# Editing a minibinder against a STAS domain-containing protein

The target is a STAS domain-containing protein from Pseudomonadota.

Target sequence: MVYGFLNAFWRHSRQFRTPPGVRSSMATPPIQSVALPRIVDLDALDALREALLDALHAGPVEISAAAVERMSTNGLFMLLSAAETARRAGSELSIVKTSDAVRAAIARLGLAEAFAPLSRDR

Starting binder sequence: SEERRRLLKALEKLDELAENGKLTKETVEDFAEELSPKDRKFIRSVAEKMIKGLEEGKTPQEVVKSVYEEFPGELPALFLEPPQ

Predicted complex (target, then binder):
Amino acid sequence: MVYGFLNAFWRHSRQFRTPPGVRSSMATPPIQSVALPRIVDLDALDALREALLDALHAGPVEISAAAVERMSTNGLFMLLSAAETARRAGSELSIVKTSDAVRAAIARLGLAEAFAPLSRDR
Amino acid sequence: SEERRRLLKALEKLDELAENGKLTKETVEDFAEELSPKDRKFIRSVAEKMIKGLEEGKTPQEVVKSVYEEFPGELPALFLEPPQ
């Protein structure tokens, strides 16, 4: 992520002040939204993995877990893995909403400290 | 993707066995043979650590957390691959 002085310059020219085509590589990528399915089990993980990878490639990622009724251990590790991938790329990943099921699964596995930096729904 | 699915299934089985008090070297081998040699080695390493932690009196939550802490660099590759 290259945001230093170029980010300040980008903010001033984000509309129609930016010369066409010259500043496109410096544009802030749009935030990518990923909604978790109601059941995050083994059958859901391939589709979730593809959605997370596509979003991570396209820009910062916001995850909504509000719909989740069941969350597997592998689902939680996949979310942590996506967060680590974002960190290594200098990008952002956050969980903007959760459900009782997700919170219970995090607590059952003792992962509250690992997930705390990802929460934005406070 | 099929290999990853088998590996993820094996990890879920480890968690199930630990939670039910049935995680042993024998029960791990019952399902690990479906995995590639590399993935079998990884699963055995994870299982060995979990079994040791349970024998030391740790809870299933504590052993899962220690696995996460021991393999932080390998988890992104395990669960995600960059798009080609």
């Amino acid at each position: 992520m290259v945001y230093g002085f170029l980010n300040a310059f980008w903010r001033h020219s984000r509309q129609f002040r930016t010369p066409p085509g010259v500043r496109s590589s410096m544009a802030t990528p749009p935030i990518q939204s990923v909604a978790l399915p109601r059941i995050v089990d083994l059958d859901a993980l391939d589709a979730l993995r593809e959605a997370l990878l596509d979003a991570l490639h396209a820009g910062p990622v916001e995850i909504s877990a509000a719909a989740v009724e069941r969350m597997s251990t592998n689902g939680l590790f996949m979310l942590l893995s996506a967060a680590e991938t974002a960190r290594r790329a200098g990008s952002e990943l956050s969980i903007v909403k959760t459900s009782d099921a997700v919170r219970a699964a995090i607590a059952r596995l003792g992962l509250a400290e690992a997930f705390a930096p990802l929460s934005r729904d406070r | 993707s099929e290999e990853r699915r088998r590996l993820l299934k094996a990890l879920e089985k480890l968690d199930e066995l630990a939670e039910n008090g049935k995680l042993t070297k024998e029960t791990v081998e019952d399902f690990a043979e479906e995995l590639s040699p590399k993935d079998r080695k990884f699963i055995r390493s994870v299982a060995e650590k979990m079994i040791k932690g349970l024998e030391e009196g740790k809870t299933p939550q504590e052993v899962v957390k220690s696995v996460y802490e021991e393999f932080p660099g390998e988890l992104p590759a395990l669960f995600l691959e960059p798009p080609q």

All structures and binding outcomes here come from computer prediction, not measurement.

## L11K/Y68L/P83F

L11K/Y68L/P83F is predicted to bind worse than the starting design. Originally, binder Tyr68 rests against target Phe77 and Leu80, Leu11 grazes target Asn74, and Pro83 has no consistent partner. The variant cannot be placed reliably, so losing the aromatic ring is only one possible cause.

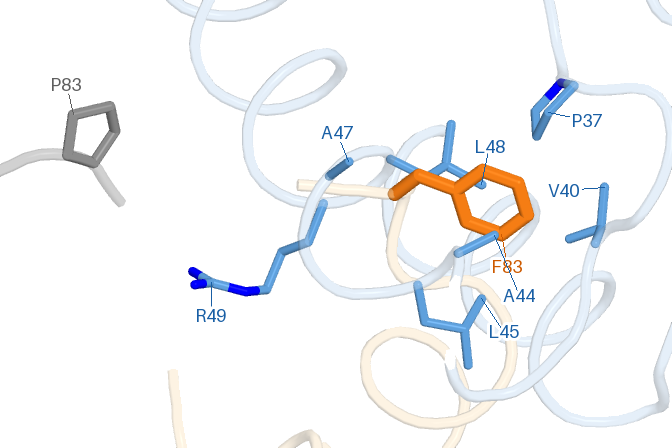
P83F, with the variant overlaid on the earlier pose near target Leu45, Leu48 and Arg49; old side chains are gray, new ones orange and target residues blue. In every panel, a dashed line is a polar contact in that particular model; the text follows the consensus of the predictions, so the two can differ.

## L8I/F79L

With L8I/F79L, predicted binding is worse. In the starting binder, Leu8 and Phe79 both meet target Asn74, and Phe79 also covers target Phe77 and Met78. The replacements stay hydrophobic, so shape may matter, but the modelled complex is too uncertain to tell.

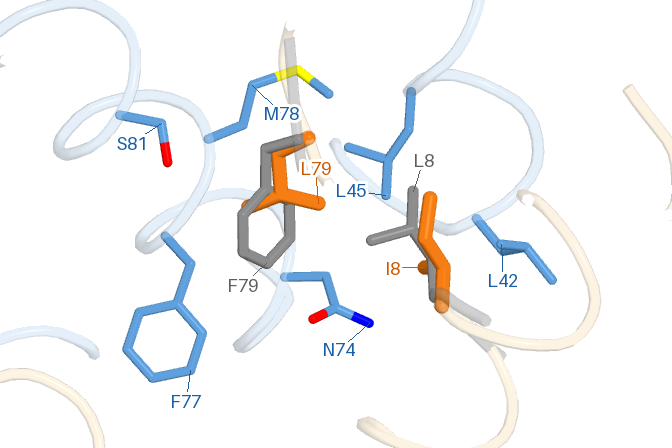
L8I/F79L beside target Leu42, Asn74, Phe77 and Met78.

## K9R

K9R is predicted to be tolerated, with no clear gain. Lysine and arginine both lay a long side chain against target Leu42. The starting design remains the best so far.

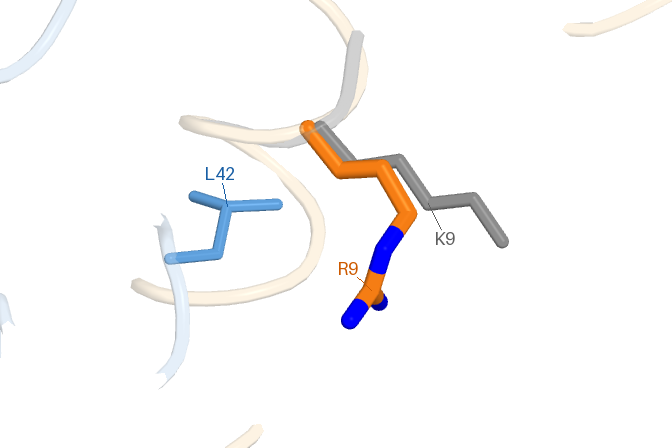
K9R by target Leu42, with the old binder overlaid on the new pose.

## E19I/L80M/P83A

E19I/L80M/P83A is predicted to bind far better and becomes the best design so far. In the binder's first helix, position 19 trades a salt bridge with target Arg108 for hydrophobic contact with target Leu109. In the fourth helix, Met80 keeps leucine's partners, target Leu53, Ser81 and Ala82.

Binder Ala83 makes no lasting contact, but neighboring Pro82 now reaches target Leu53. Better nonpolar packing may outweigh the lost polar contacts, though no single edit can take the credit.

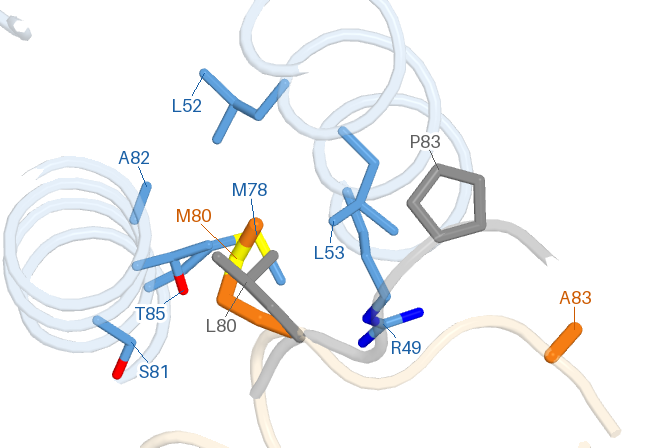
L80M/P83A near target Leu53, Ser81 and Ala82.

## R5L/P72E

The model predicts that R5L/P72E is very damaging. Binder Arg5 lies against target Leu42 and forms a salt bridge with Asp43, whereas leucine only brushes Leu42. Binder Glu72 brings a negative charge near target Glu84. The weakened hold at position 5 is a plausible cause, but the edits are not separated.

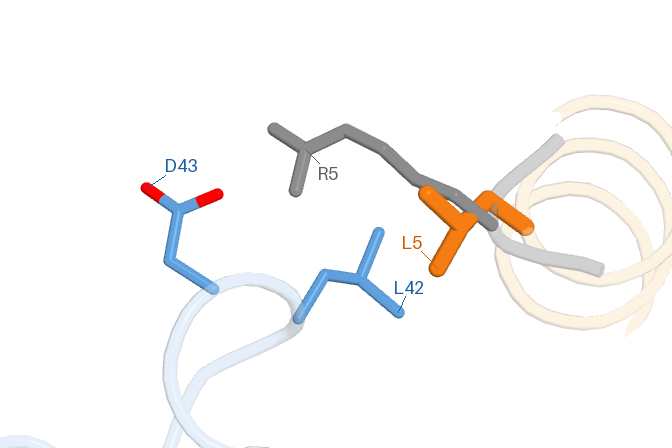
R5L next to target Leu42 and Asp43.

## P76L/F79V

Predicted binding is far worse for P76L/F79V. Binder Leu76 gains contact with target Ser81, but Val79 keeps only target Met78, giving up Asn74, Phe77 and a backbone hydrogen bond to Arg49. Valine is probably too small to span the surface that phenylalanine covers.

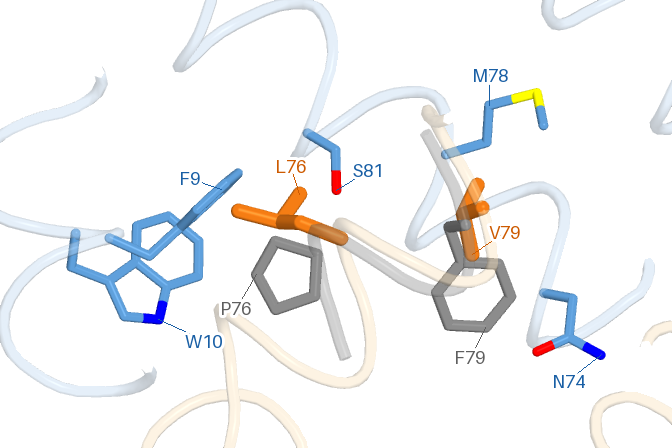
P76L/F79V near target Asn74, Met78 and Ser81, with the old binder overlaid on the new pose.

## P76V

P76V alone is predicted to be advantageous and is carried forward. Where proline hardly reaches target Ser81, valine sits against both Ser81 and Glu84, likely filling the space more closely. The gain also casts more suspicion on F79V in the previous design, although leucine and valine need not behave alike.

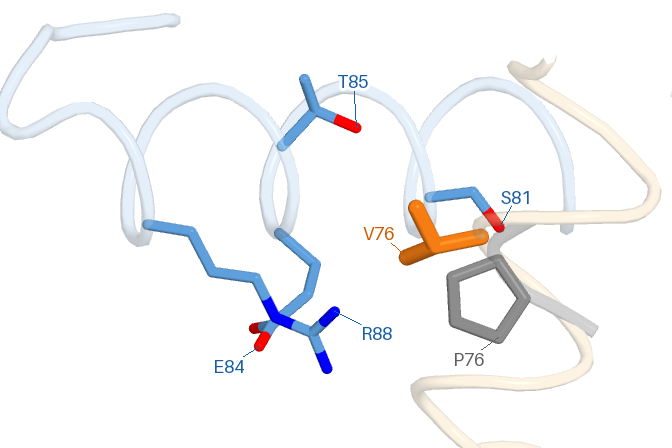
P76V with target Ser81, Glu84, Thr85 and Arg88.

## E12T/E16N

E12T/E16N is predicted to bind worse. Binder Thr12 keeps a hydrogen bond to target Asn74 but loses glutamate's packing against Thr73 and Asn74. Binder Asn16 loses both the hydrogen bond to target Thr73 and the salt bridge with Arg108, which suggests that this spot suits an acid.

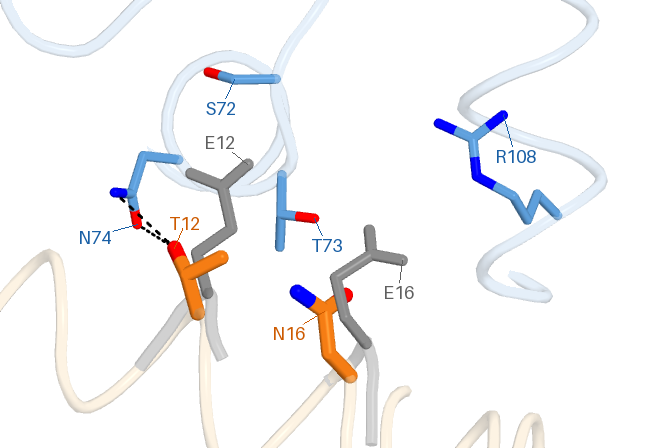
E12T/E16N beside target Thr73, Asn74 and Arg108.

## L8R/Q61I

L8R/Q61I also comes out worse in predicted binding. Binder Arg8 gains a salt bridge with target Asp46, but approaches the like-charged Arg49 and stops packing against Asn74. Binder Ile61 cannot make glutamine's hydrogen bond to the backbone of target Arg108, and it loses Leu109 too. Either edit could outweigh the new salt bridge.

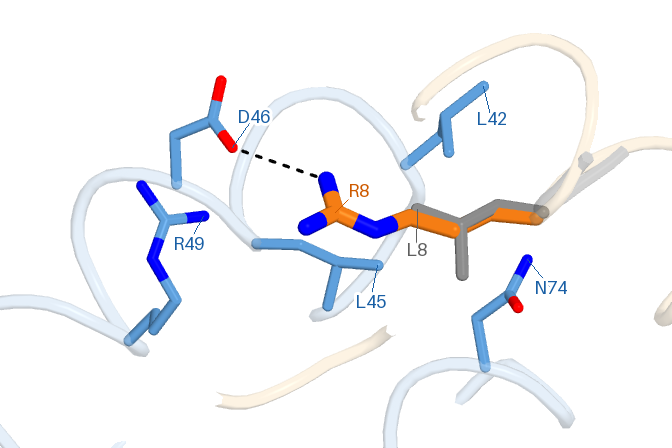
L8R among target Leu42, Asp46, Arg49 and Asn74.

## P72K/G73S

P72K/G73S is predicted to bind better, making it the best design so far. The binder's original proline and glycine only skim target Arg88. Now Lys72 lies against target Glu84, and Ser73 hydrogen-bonds to Arg88. These polar side chains seem to suit the charged edge of the site.

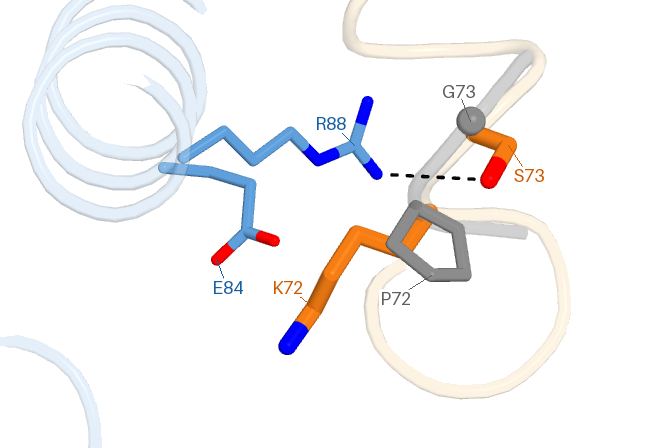
P72K/G73S with target Glu84 and Arg88.

## L8W/A77W

Predicted binding becomes far worse with L8W/A77W. Binder Trp8 touches more than leucine does, adding target Leu45, Asp46, Arg49 and Met78, while binder position 77 stays out of contact. However, binder Glu12 and Tyr68 lose hydrogen bonds to target Asn74 and the Leu80 backbone, respectively. The bulky rings may disturb the surrounding fit.

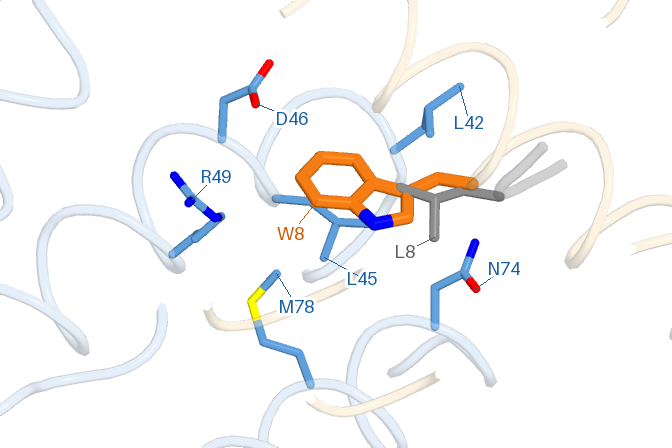
L8W amid target Leu42, Leu45, Asp46, Arg49 and Met78.

## I19M/A77V/F79W

I19M/A77V/F79W is predicted to be strongly damaging. Binder Met19 still meets target Leu109, and Val77 has no regular partner. Binder Trp79 picks up target Ser81 but loses Phe77 and the backbone hydrogen bond to Arg49. That is the clearest change, hinting that a larger ring fits poorly here.

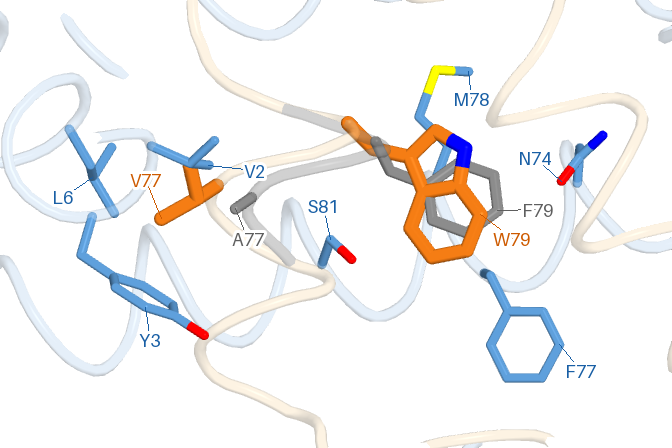
A77V/F79W near target Asn74, Phe77, Met78 and Ser81.

## E12Q/A32F/P82E

E12Q/A32F/P82E leaves predicted binding about the same and is not kept. Binder Gln12 preserves the hydrogen bond to target Asn74, so a charge seems unnecessary there. Binder Phe32, in the second helix, makes no stable target contact. Binder Glu82 still touches target Leu53, despite nearing the like-charged Glu50.

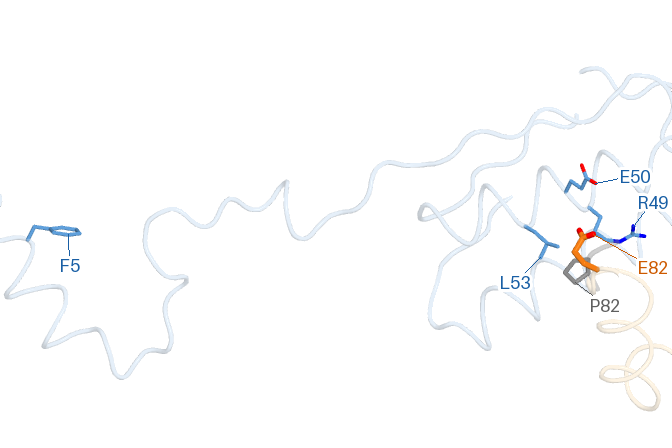
P82E beside target Arg49, Glu50 and Leu53.

## R4H/R5H

R4H/R5H is predicted to be tolerated but brings no advance. Binder His4 removes a positive charge near target Arg49. Binder His5 keeps contact with target Leu42 and replaces the Asp43 salt bridge with a hydrogen bond to Asp46. Position 5 may simply need packing plus a polar contact, which leucine fails to supply.

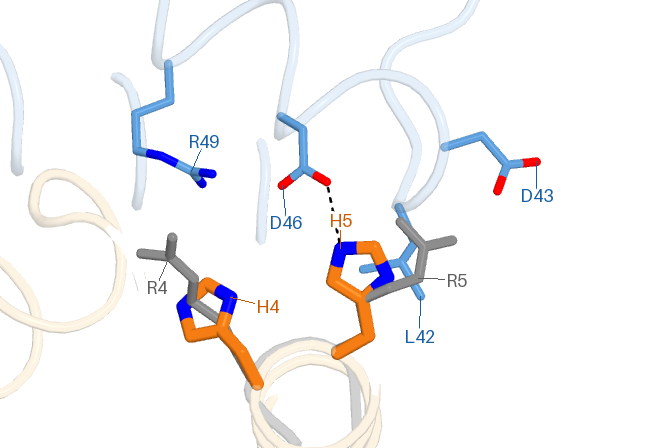
R4H/R5H with target Leu42, Asp43, Asp46 and Arg49.

## L11F/K65M

L11F/K65M is predicted to bind better, and both edits are carried forward. Binder position 11 goes from grazing target Asn74 to resting against Phe77. Binder Met65 gives up lysine's salt bridge with target Glu113 and settles against Leu111 and Ala114. Binder Glu12 also gains hydrogen bonds to the target backbone at Thr73 and Asn74. Fuller coverage of nonpolar surface is a likely reason for the gain.

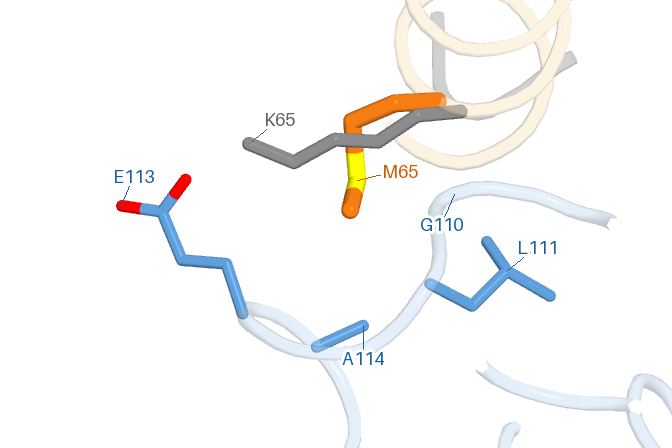
K65M near target Leu111, Glu113 and Ala114.

## D15V/I19V

Predicted binding hardly changes with D15V/I19V, so it is set aside. Binder Val15 keeps contact with target Thr73 and adds Leu109, while the shorter Val19 lets go of Leu109 and retains Arg108. The two shifts may cancel.

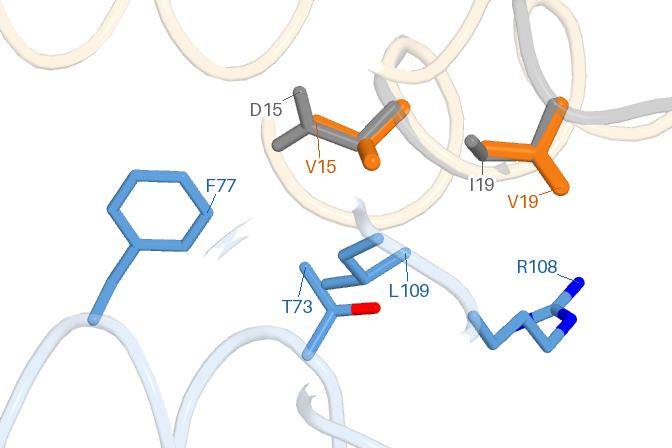
D15V/I19V with target Thr73, Phe77, Arg108 and Leu109.

## E16D

E16D is predicted to be neutral, and glutamate stays. Though shorter, aspartate still hydrogen-bonds to target Thr73 and forms the salt bridge with Arg108. Since asparagine loses both in an earlier design, charge appears to matter more than length.

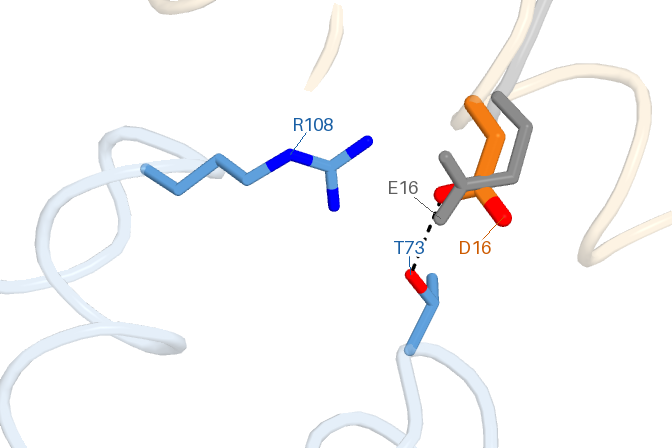
E16D beside target Thr73 and Arg108.

## K72E

K72E is predicted to bind about as well as the best design so far, which keeps its lysine. Binder Glu72 still lies against target Glu84 despite their like charges. Lysine's charge is thus probably not behind the P72K/G73S gain, and R5L looks the likelier problem in R5L/P72E.

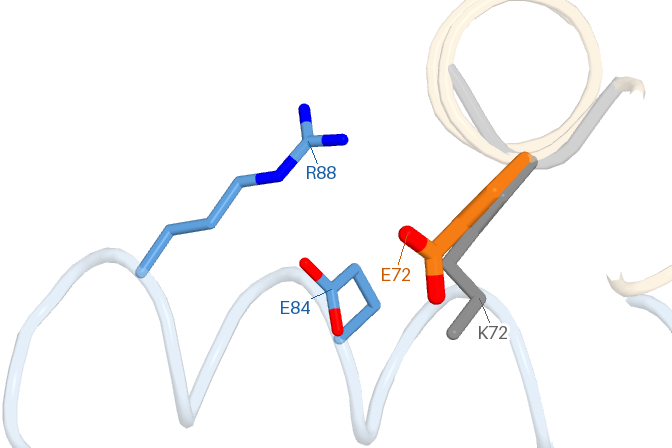
K72E next to target Glu84 and Arg88.

## The best design overall

The best design carries L11F/E19I/K65M/P72K/G73S/P76V/L80M/P83A. It is predicted to bind far better than the starting design, and its interface is modelled with confidence.

Final binder sequence: SEERRRLLKAFEKLDELAINGKLTKETVEDFAEELSPKDRKFIRSVAEKMIKGLEEGKTPQEVVMSVYEEFKSELVALFMEPAQ

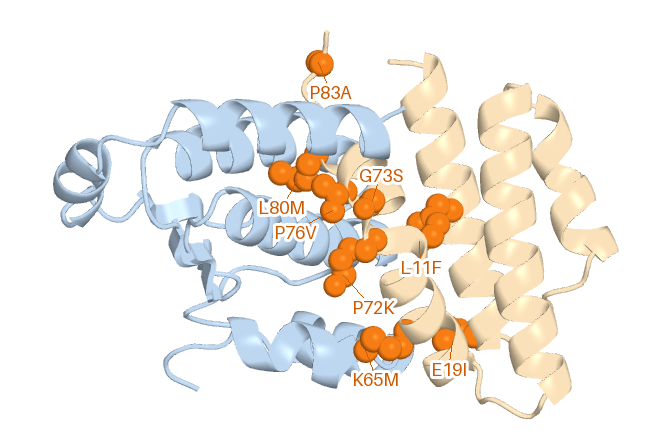
The whole final complex, with the target in pale blue, the binder in pale orange and side chains that differ from the start as orange spheres.

## What this target wants from a binder

The predictions favor hydrophobic coverage from the binder's first and fourth helices. Binder Phe11, Val64, Tyr68, Leu75 and Phe79 gather around target Phe77. Binder Ile19 and Met65 cover target Leu109 and Leu111, Met80 meets target Leu53, and valine at position 76, the only gain from a lone edit, fits against target Ser81 and Glu84.

Around this core, the predictions favor polar partners: an acid at binder position 16 for target Arg108, glutamate or glutamine at 12 for Asn74, Gln61 for the Arg108 backbone and Ser73 for Arg88. Binder position 5 seems to need both contact with target Leu42 and a bond to a nearby aspartate, while position 72 accepts either charge.

Avoid replacing binder Leu8 or Phe79, and be wary of shrinking Tyr68. Every design that changes them is predicted to bind worse, though always alongside other edits. Extra bulk or an added salt bridge is no guarantee of better predicted binding.